Design review of a nanobody against a Mycoplasma yeatsii BspA family protein

The binder covered a patch of loops near the N-terminus of the target sequence, which came from a BspA family leucine-rich repeat surface protein of Mycoplasma yeatsii. The patch combined aromatic and other nonpolar side chains with a run of charged ones.

Target sequence: MGDKFDTSQVTTIERMFRGAESFNQNINTQEKQKADGSKYTAWDVSKVRDVSAMFQNARAFNQDISKWNVTINDTELFKNFNSGANAEFKDQKLPEKIRNSLRTNS

Starting nanobody, a 117-residue VHH: DVQLVESGGGVVQPGGSLRLSCVASGYTISNSWSGWYRQAPGKEREKVAHIFHIGLTDYADSAKGRFTISRDESKNTVYLQMNSLRPEDTAAYYCRAFDRYPDRDYWGQGTLVTVSS

The predicted pose of the binder on its target:
Amino acid sequence: MGDKFDTSQVTTIERMFRGAESFNQNINTQEKQKADGSKYTAWDVSKVRDVSAMFQNARAFNQDISKWNVTINDTELFKNFNSGANAEFKDQKLPEKIRNSLRTNS
Amino acid sequence: DVQLVESGGGVVQPGGSLRLSCVASGYTISNSWSGWYRQAPGKEREKVAHIFHIGLTDYADSAKGRFTISRDESKNTVYLQMNSLRPEDTAAYYCRAFDRYPDRDYWGQGTLVTVSS
């Protein structure tokens, strides 16, 4: 149930999928509804402080996560975000801040 | 010194259930992802299930709906509940842990599951 996961209070996910070479679930930010009818945002990453190496060597992961609202400003905390990952997990699939950081440094 | 010790394997008839346990020492199971892999005779080792430190789970297609990965942090133990077992589930089952700090990949020595009529 990766697409329903509530991360709104999560602050630490750096390296979380590093080396998870078969993981490939939809984890993009999206609005969901609880059983009581109330709404929440799945994969709200606005409180996450560090995403370094999160998908390093995650060779199967190829989902769109472009809706992630990454609030991190220090590009060291994006280091190796997708190094060695699936070759198609790039560009428009990435959160805007990370995509822009990679373009600036290329 | 990290150790992963699996237990709970055995011989069971088709349709039966087993629960595998993986007790970790020198490693805190909530620090990164843990999982179960299996290797049948003549086949390559394959993923069965992962559990990530925030509680997110991931299953191979062959395991979905029949197997459940879980953990008990107070016992530093990862479990695989296997229901509706089939002969093709016969394999050695290995616990794996991937520690975020340090960056290390650990394997248990395996526990044998045999599903036979």
């Amino acid at each position: 149930m990766g697409d329903k996961f509530d991360t709104s209070q999560v602050t630490t996910i750096e390296r979380m999928f590093r080396g998870a070479e078969s993981f490939n679930q939809n984890i993009n930010t999206q609005e969901k509804q609880k059983a009581d009818g109330s709404k929440y945002t799945a994969w709200d990453v606005s409180k996450v402080r560090d995403v370094s190496a999160m998908f390093q060597n995650a060779r199967a992961f190829n989902q769109d996560i472009s809706k992630w609202n990454v609030t991190i400003n220090d590009t060291e905390l994006f280091k190796n975000f997708n190094s060695g990952a699936n070759a198609e997990f790039k560009d428009q699939k990435l959160p805007e801040k990370i995509r822009n950081s990679l373009r600036t440094n290329s | 010194d990290v150790q992963l010790v699996e237990s709970g394997g055995g011989v069971v008839q088709p349709g039966g259930s087993l629960r595998l346990s993986c007790v970790a020492s020198g490693y805190t199971i909530s620090n990164s992802w843990s999982g179960w892999y299996r290797q049948a005779p003549g086949k390559e080792r394959e993923k069965v299930a992962h559990i990530f430190h925030i509680g997110l789970t991931d299953y191979a297609d062959s395991a979905k709906g029949r197997f459940t990965i879980s953990r008990d942090e107070s016992k530093n133990t990862v479990y695989l509940q296997m229901n509706s077992l089939r002969p093709e589930d016969t394999a050695a089952y290995y616990c794996r842990a991937f520690d975020r700090y340090p960056d290390r990949d650990y394997w248990g020595q395996g526990t044998l599951v045999t599903v036979s009529s």

Numbering ran sequentially along each chain rather than by an antibody scheme. All structures and changes in binding were computed, not measured.

At the start, the binder's CDR2 lay against target F5, M16, F17, F23 and W43. Its CDR3 met target E14, R15, R18 and E21, while W33 in CDR1 and framework K47 touched the stretch from target R18 to S22. Each step modified the baseline, meaning the best design so far.

Engineered into the starting binder, G55->L, L56->I and D103->S were predicted to loosen binding sharply. In CDR2, G55 had grazed target F5 and L56 had nestled among F5, F17, F23 and W43. In CDR3, D103 had formed a salt bridge with target R18, which serine could not reproduce. The variant had no reliable placement, so the cause stayed open and the baseline was kept.

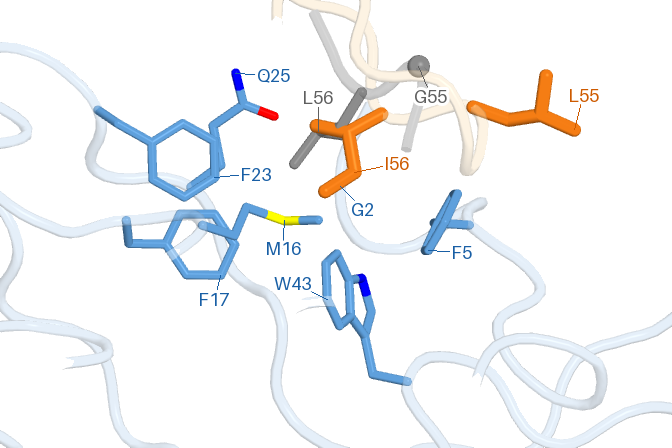
L56->I and G55->L near target F5, F17, F23 and W43, with old side chains gray, new ones orange and target residues blue. These views use one predicted model apiece and draw its polar contacts as dashes; a bond that most other predictions lack is treated as absent in the text.

The binder carrying L56->V and D58->L, both in CDR2, fell far short of the baseline in predicted binding. No dependable complex emerged. Valine offered less bulk to the target's aromatic cluster, and leucine could not replace the hydrogen bond from D58 to target Q25. Either might have mattered.

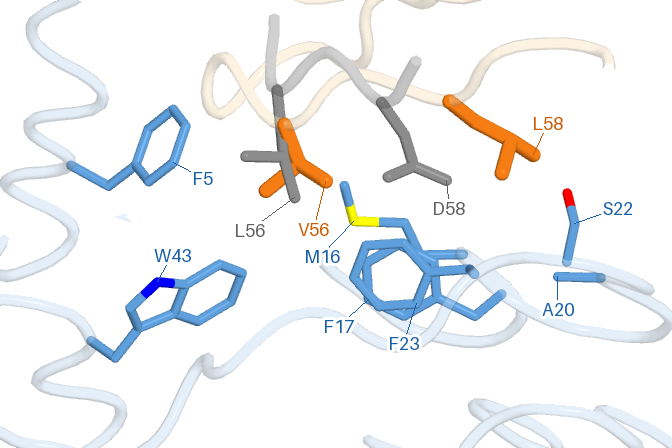
L56->V and D58->L near target F5, F17, S22 and F23.

The computed effect of G55->T, L56->M and D103->E was severely detrimental. Methionine kept position 56 nonpolar and glutamate kept position 103 acidic, yet the binding geometry was unresolved. Side-chain shape or the loss of glycine's backbone freedom could have been responsible.

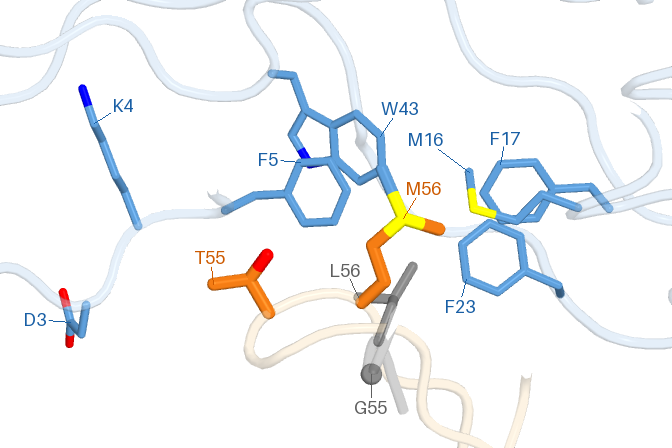
L56->M and G55->T near target F5, M16, F17 and W43.

With L56->F, F98->R and R100->F, the binder was a predicted hit comparable to the baseline. F56 kept leucine's partners and also reached target M16, Q25 and I27. In CDR3, position 98 traded packing on target R18 for a hydrogen bond to the G19 backbone. F100 still leaned on target R15 but lost arginine's hydrogen bonds and its salt bridge with E14. Gains and losses may have cancelled, and none of the three was adopted.

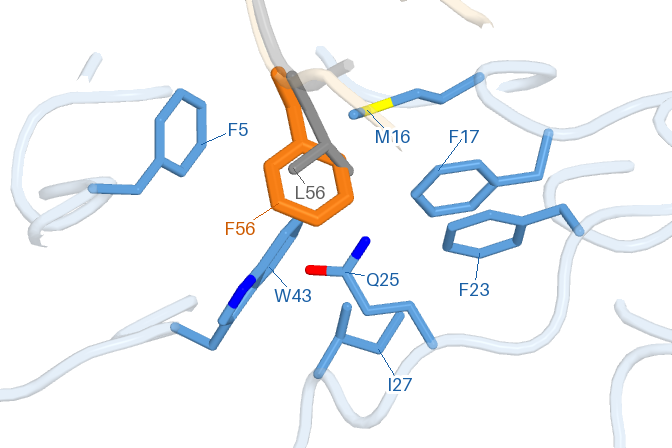
L56->F among target F5, M16, F17, F23, I27 and W43.

Introducing F52->Y and G55->K into CDR2 preserved predicted binding. Tyrosine covered the same target residues as phenylalanine (M16, F17, A20 and F23), and lysine, like glycine, only brushed F5. Position 55 therefore did not strictly require glycine, but the baseline stood.

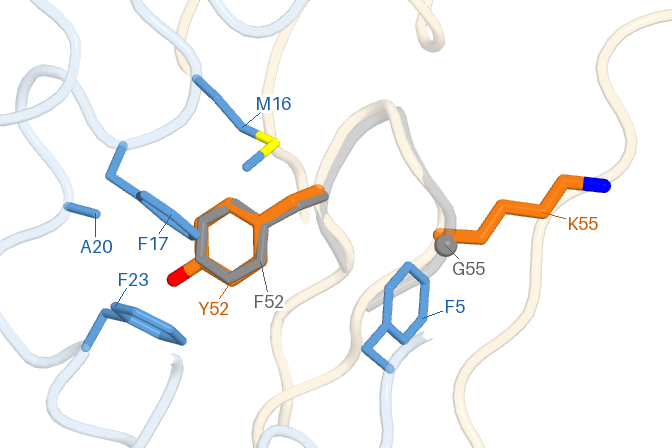
F52->Y and G55->K near target F5, M16, F17, A20 and F23.

The variant bearing H53->R, L56->F and R100->F outperformed the baseline in modelled binding and replaced it. In CDR2, H53 had touched target M16 and hydrogen-bonded to the T12 backbone. The longer, positively charged R53 kept the M16 contact, hydrogen-bonded to T12 and the E14 backbone, and took over the E14 salt bridge from position 100. F56 spread further across the aromatic cluster, and F100 lay against target R15 and R18. Both phenylalanines had appeared in a neutral variant, which pointed toward R53 without isolating it.

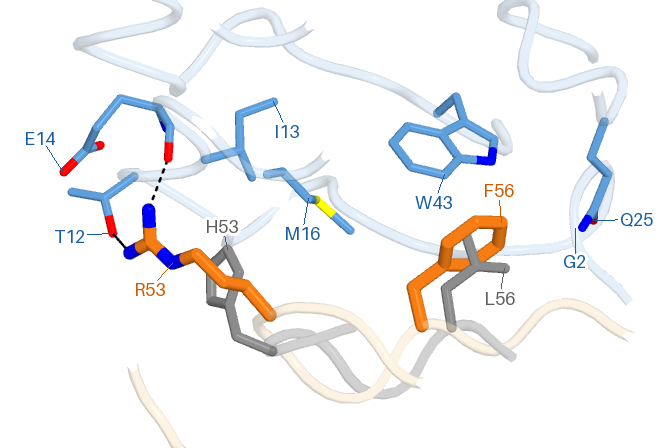
L56->F and H53->R near target T12, E14, M16 and W43.

The effect of I54->Y, F56->L and F98->D on predicted binding was unfavorable. Tyrosine in CDR2 gained hydrogen bonds to target T12 but lost isoleucine's contact with M16. L56 no longer reached target G2 or I27, and D98 only skimmed R18, where phenylalanine had covered R18 and G19. The new polar contacts apparently did not repay the lost packing, and the set was dropped.

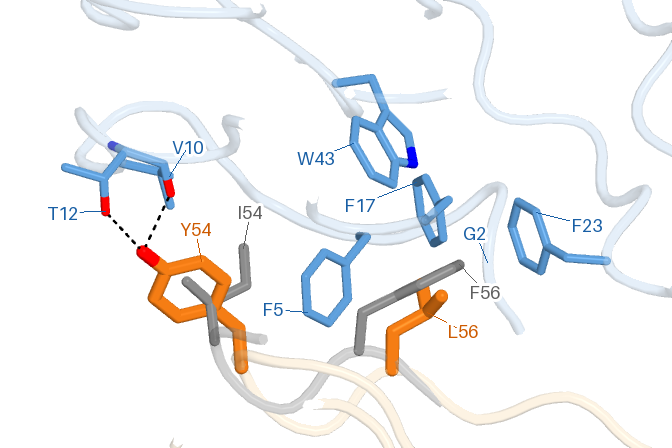
F56->L and I54->Y near target F5, V10, T12 and F23.

With R96->K in CDR3, the binder was computed to be about as strong a hit as the baseline. Arginine had formed a salt bridge with target E21, whereas lysine found no lasting partner. That bridge seemed to contribute little, although R96 was retained.

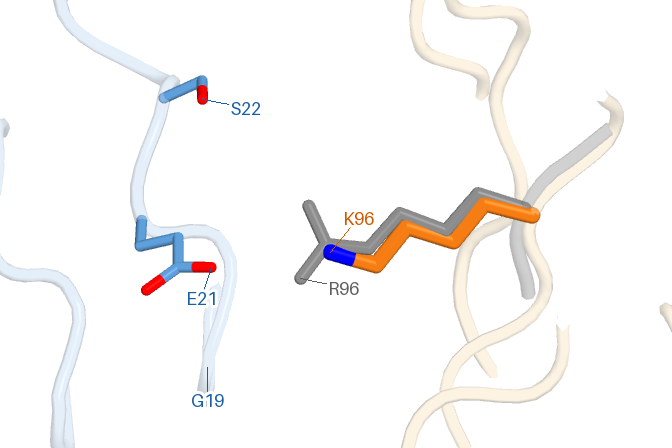
R96->K near target G19, E21 and S22.

Placed in the baseline, D58->Y weakened predicted binding drastically. Aspartate had rested against target F23 and hydrogen-bonded to Q25, while the tyrosine variant could not be positioned reliably. A large ring probably fitted poorly at this polar edge of the aromatic cluster, and D58 stayed.

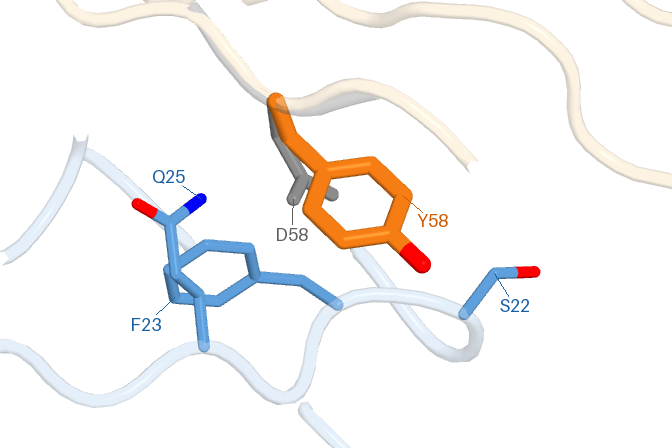
D58->Y overlaid on the earlier design's pose, near target S22, F23 and Q25.

The binder carrying S34->L in CDR1 and P102->S in CDR3 surpassed the baseline in predicted binding, and both substitutions went forward. Neither position held a steady target contact before or after. Elsewhere, binder I54 reached target I13, T57 regained a backbone hydrogen bond to Q25, and F100 swapped packing on R18 for a backbone hydrogen bond. An indirect effect on loop shape was plausible, but the contacts did not establish it.

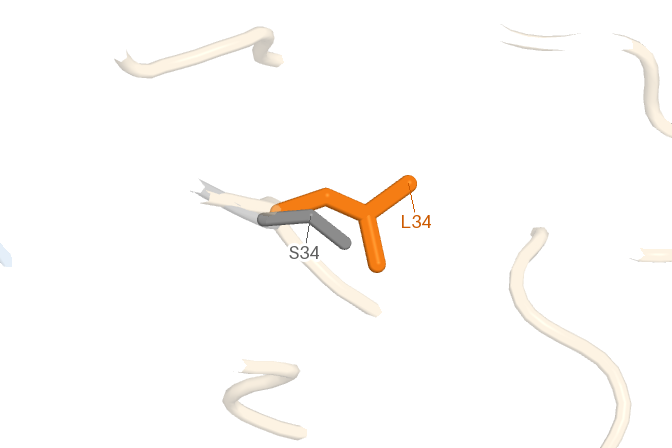
S34->L, with no target residue close enough to be drawn.

The modelled effect of R53->F was strongly detrimental. Phenylalanine kept arginine's packing against target I13 and M16 but lost both the salt bridge and the backbone hydrogen bond at E14. Because this substitution came alone, it was good evidence that nonpolar contact could not replace those polar interactions. R53 remained.

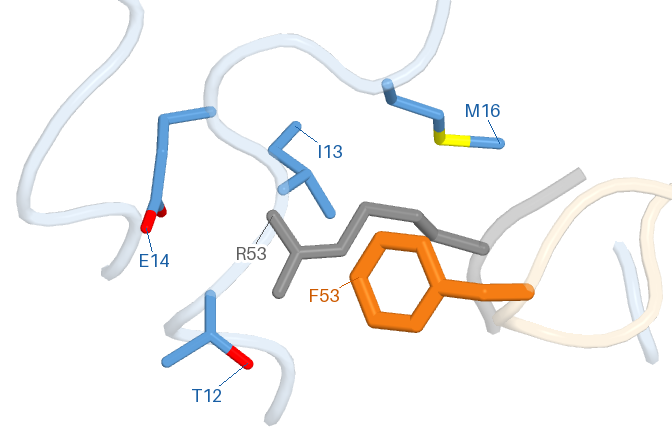
R53->F near target T12, I13, E14 and M16.

With F98->L, Y101->D and D103->F, the binder was a far weaker predicted hit. These CDR3 positions had engaged target G19, E14 and R15, and R18, respectively. The variant bound in a different orientation, with L98 on target V10, D101 hardly touching anything, and F103 on a patch including V10, I13 and W43. Trading away the R18 salt bridge and putting an acid near E14 may have disfavored the original arrangement.

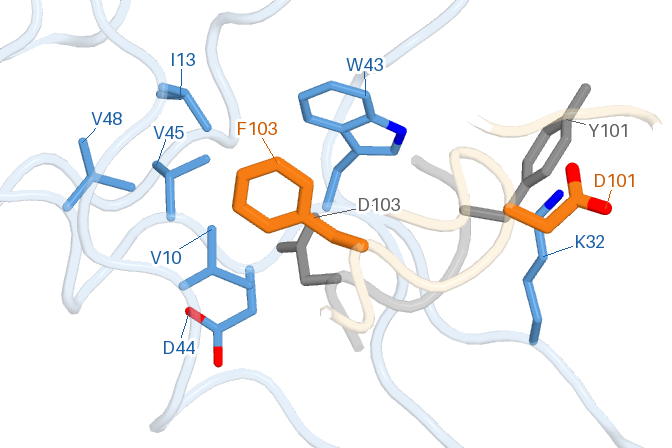
D103->F and Y101->D with the two designs superimposed, near target V10, I13, K32 and W43.

Built into the baseline, D58->M loosened predicted binding and was not kept. Methionine touched target F23 and Q25 but lost aspartate's hydrogen bond to Q25. Hydrogen bonds from binder T57 to Q25 and from K47 to the S22 backbone also disappeared, suggesting that aspartate supported a small polar network.

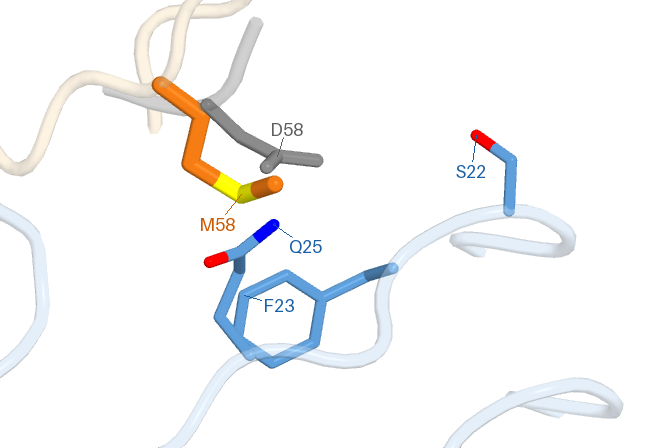
D58->M near target S22, F23 and Q25.

The variant with F52->I, I54->W and F98->I badly underperformed the baseline in computed binding. F52 and I54 had together covered much of the target's nonpolar surface, and F98 had sat on G19. No trustworthy complex was obtained. All three replacements were hydrophobic, so a mismatch in shape was a reasonable suspicion.

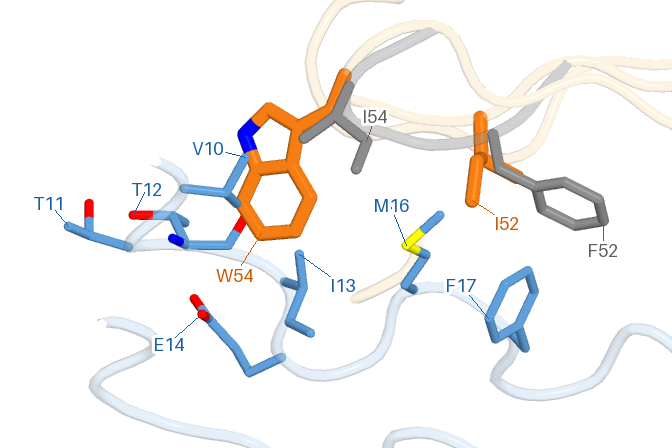
I54->W and F52->I overlaid on the earlier design's pose, near target V10, I13, M16 and F17.

The predicted effect of F100->L was neutral, and F100 stayed. Leucine kept both the packing against target R15 and the backbone hydrogen bond to R18. Neither interaction appeared to need an aromatic ring.

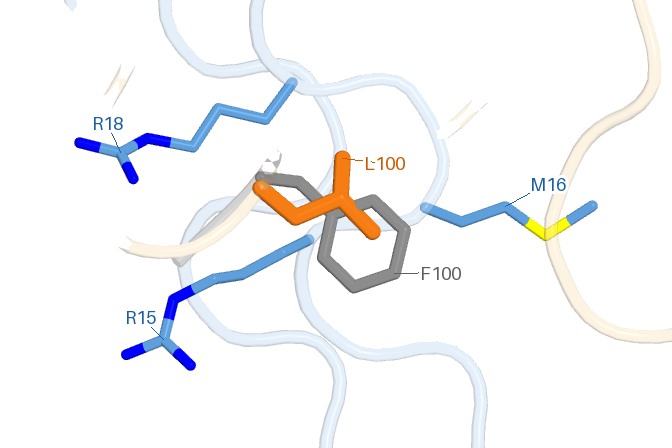
F100->L near target R15, M16 and R18.

With F56->I, the binder was a stronger predicted hit and became the baseline. Isoleucine retained target F5, F17, F23 and W43 while giving up M16, Q25 and I27, and binder Y101 gained a backbone hydrogen bond to R18. The compact, branched side chain may have seated better, since extent of contact did not explain the gain. Isoleucine had also appeared in the first step, but with two other substitutions and in a different background.

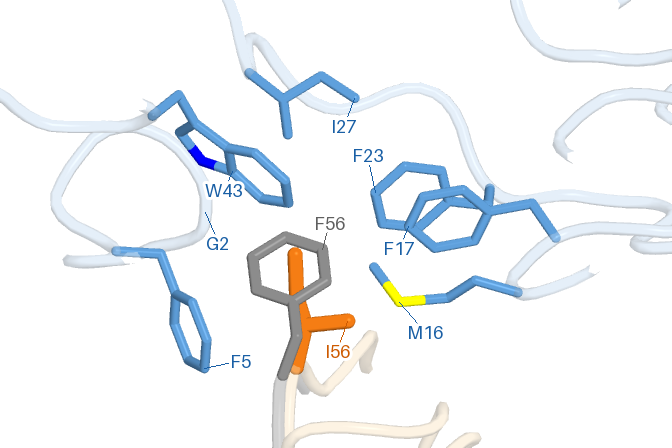
F56->I among target F5, M16, F17, F23, I27 and W43.

Engineered into CDR2, Y59->F left predicted binding essentially unchanged. Tyrosine had only grazed target M1, and phenylalanine made no persistent contact. The hydroxyl seemed dispensable, but the baseline did not change.

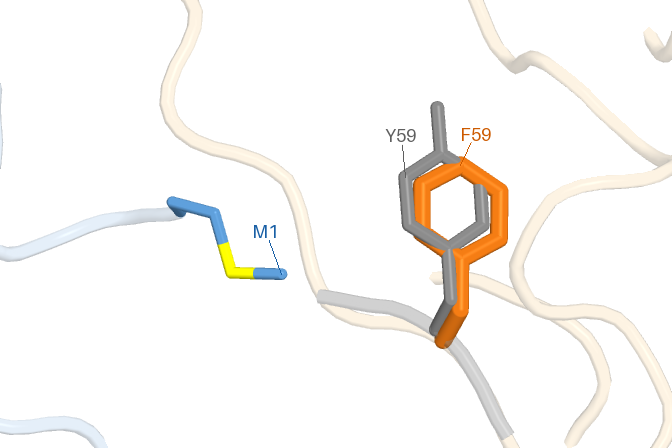
Y59->F near target M1.

The binder carrying W33->T, D58->H and F100->L trailed far behind the baseline in modelled binding. Tryptophan had covered target G19 and A20 and hydrogen-bonded to the R18 backbone, whereas threonine merely brushed M16. H58 touched target S22 instead of F23 and Q25. L100 still met R15 and R18 and had been neutral alone, so the loss probably arose at position 33, position 58 or both.

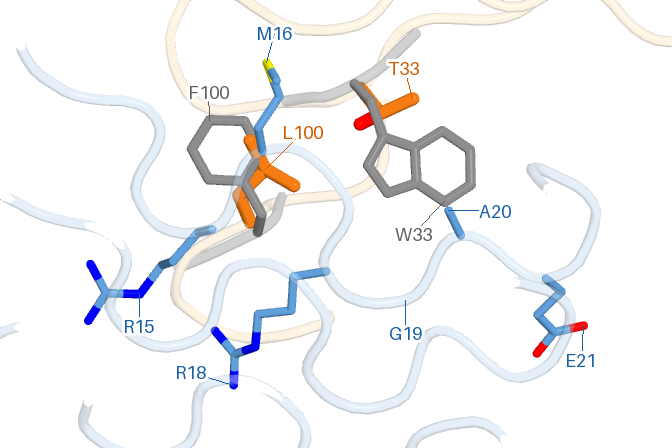
F100->L and W33->T near target R15, R18, G19 and A20.

The computed effect of R53->F with F100->A was detrimental. F53 again lost the interactions with target E14 and touched only M16, while binder I54 slipped off V10 and I13. Even alanine at position 100 kept contact with target R15 and the backbone hydrogen bond to R18. The contacts did not explain why this drop was smaller than with R53->F alone.

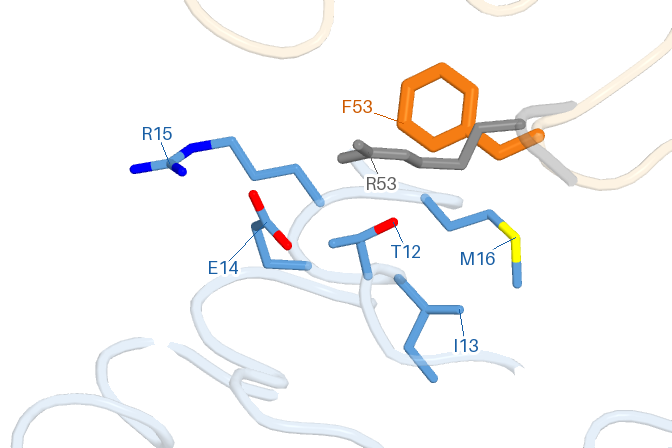
R53->F near target T12, I13, E14 and M16.

The best design differed from the start by S34->L, H53->R, L56->I, R100->F and P102->S. It had a confidently modelled interface and was predicted to bind far better than the starting nanobody.

Final sequence: DVQLVESGGGVVQPGGSLRLSCVASGYTISNSWLGWYRQAPGKEREKVAHIFRIGITDYADSAKGRFTISRDESKNTVYLQMNSLRPEDTAAYYCRAFDFYSDRDYWGQGTLVTVSS

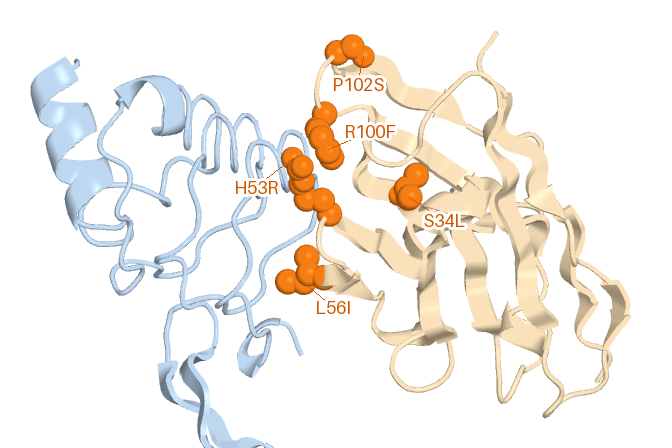
The whole final complex, with the target pale blue, the binder pale orange and side chains that differ from the start as orange spheres.

Overall, the predictions favored a well-fitted nonpolar CDR2 core with polar anchors on either side. Binder F52, I54 and I56 covered the target's hydrophobic patch, and at position 56 isoleucine did better than phenylalanine against F5, F17, F23 and W43. The best-supported anchors were arginine at 53, paired with target E14, and aspartate at 58, hydrogen-bonded to target Q25. Binder W33 and D103 held the region around target R18 and looked worth keeping, though neither was changed alone. L34 and S102 helped as a pair without steady target contact, while positions 59, 96 and 100 tolerated conservative substitutions. The predictions argued against aromatic or nonpolar replacements for either anchor, and against adding bulk to the core merely to touch more of the target.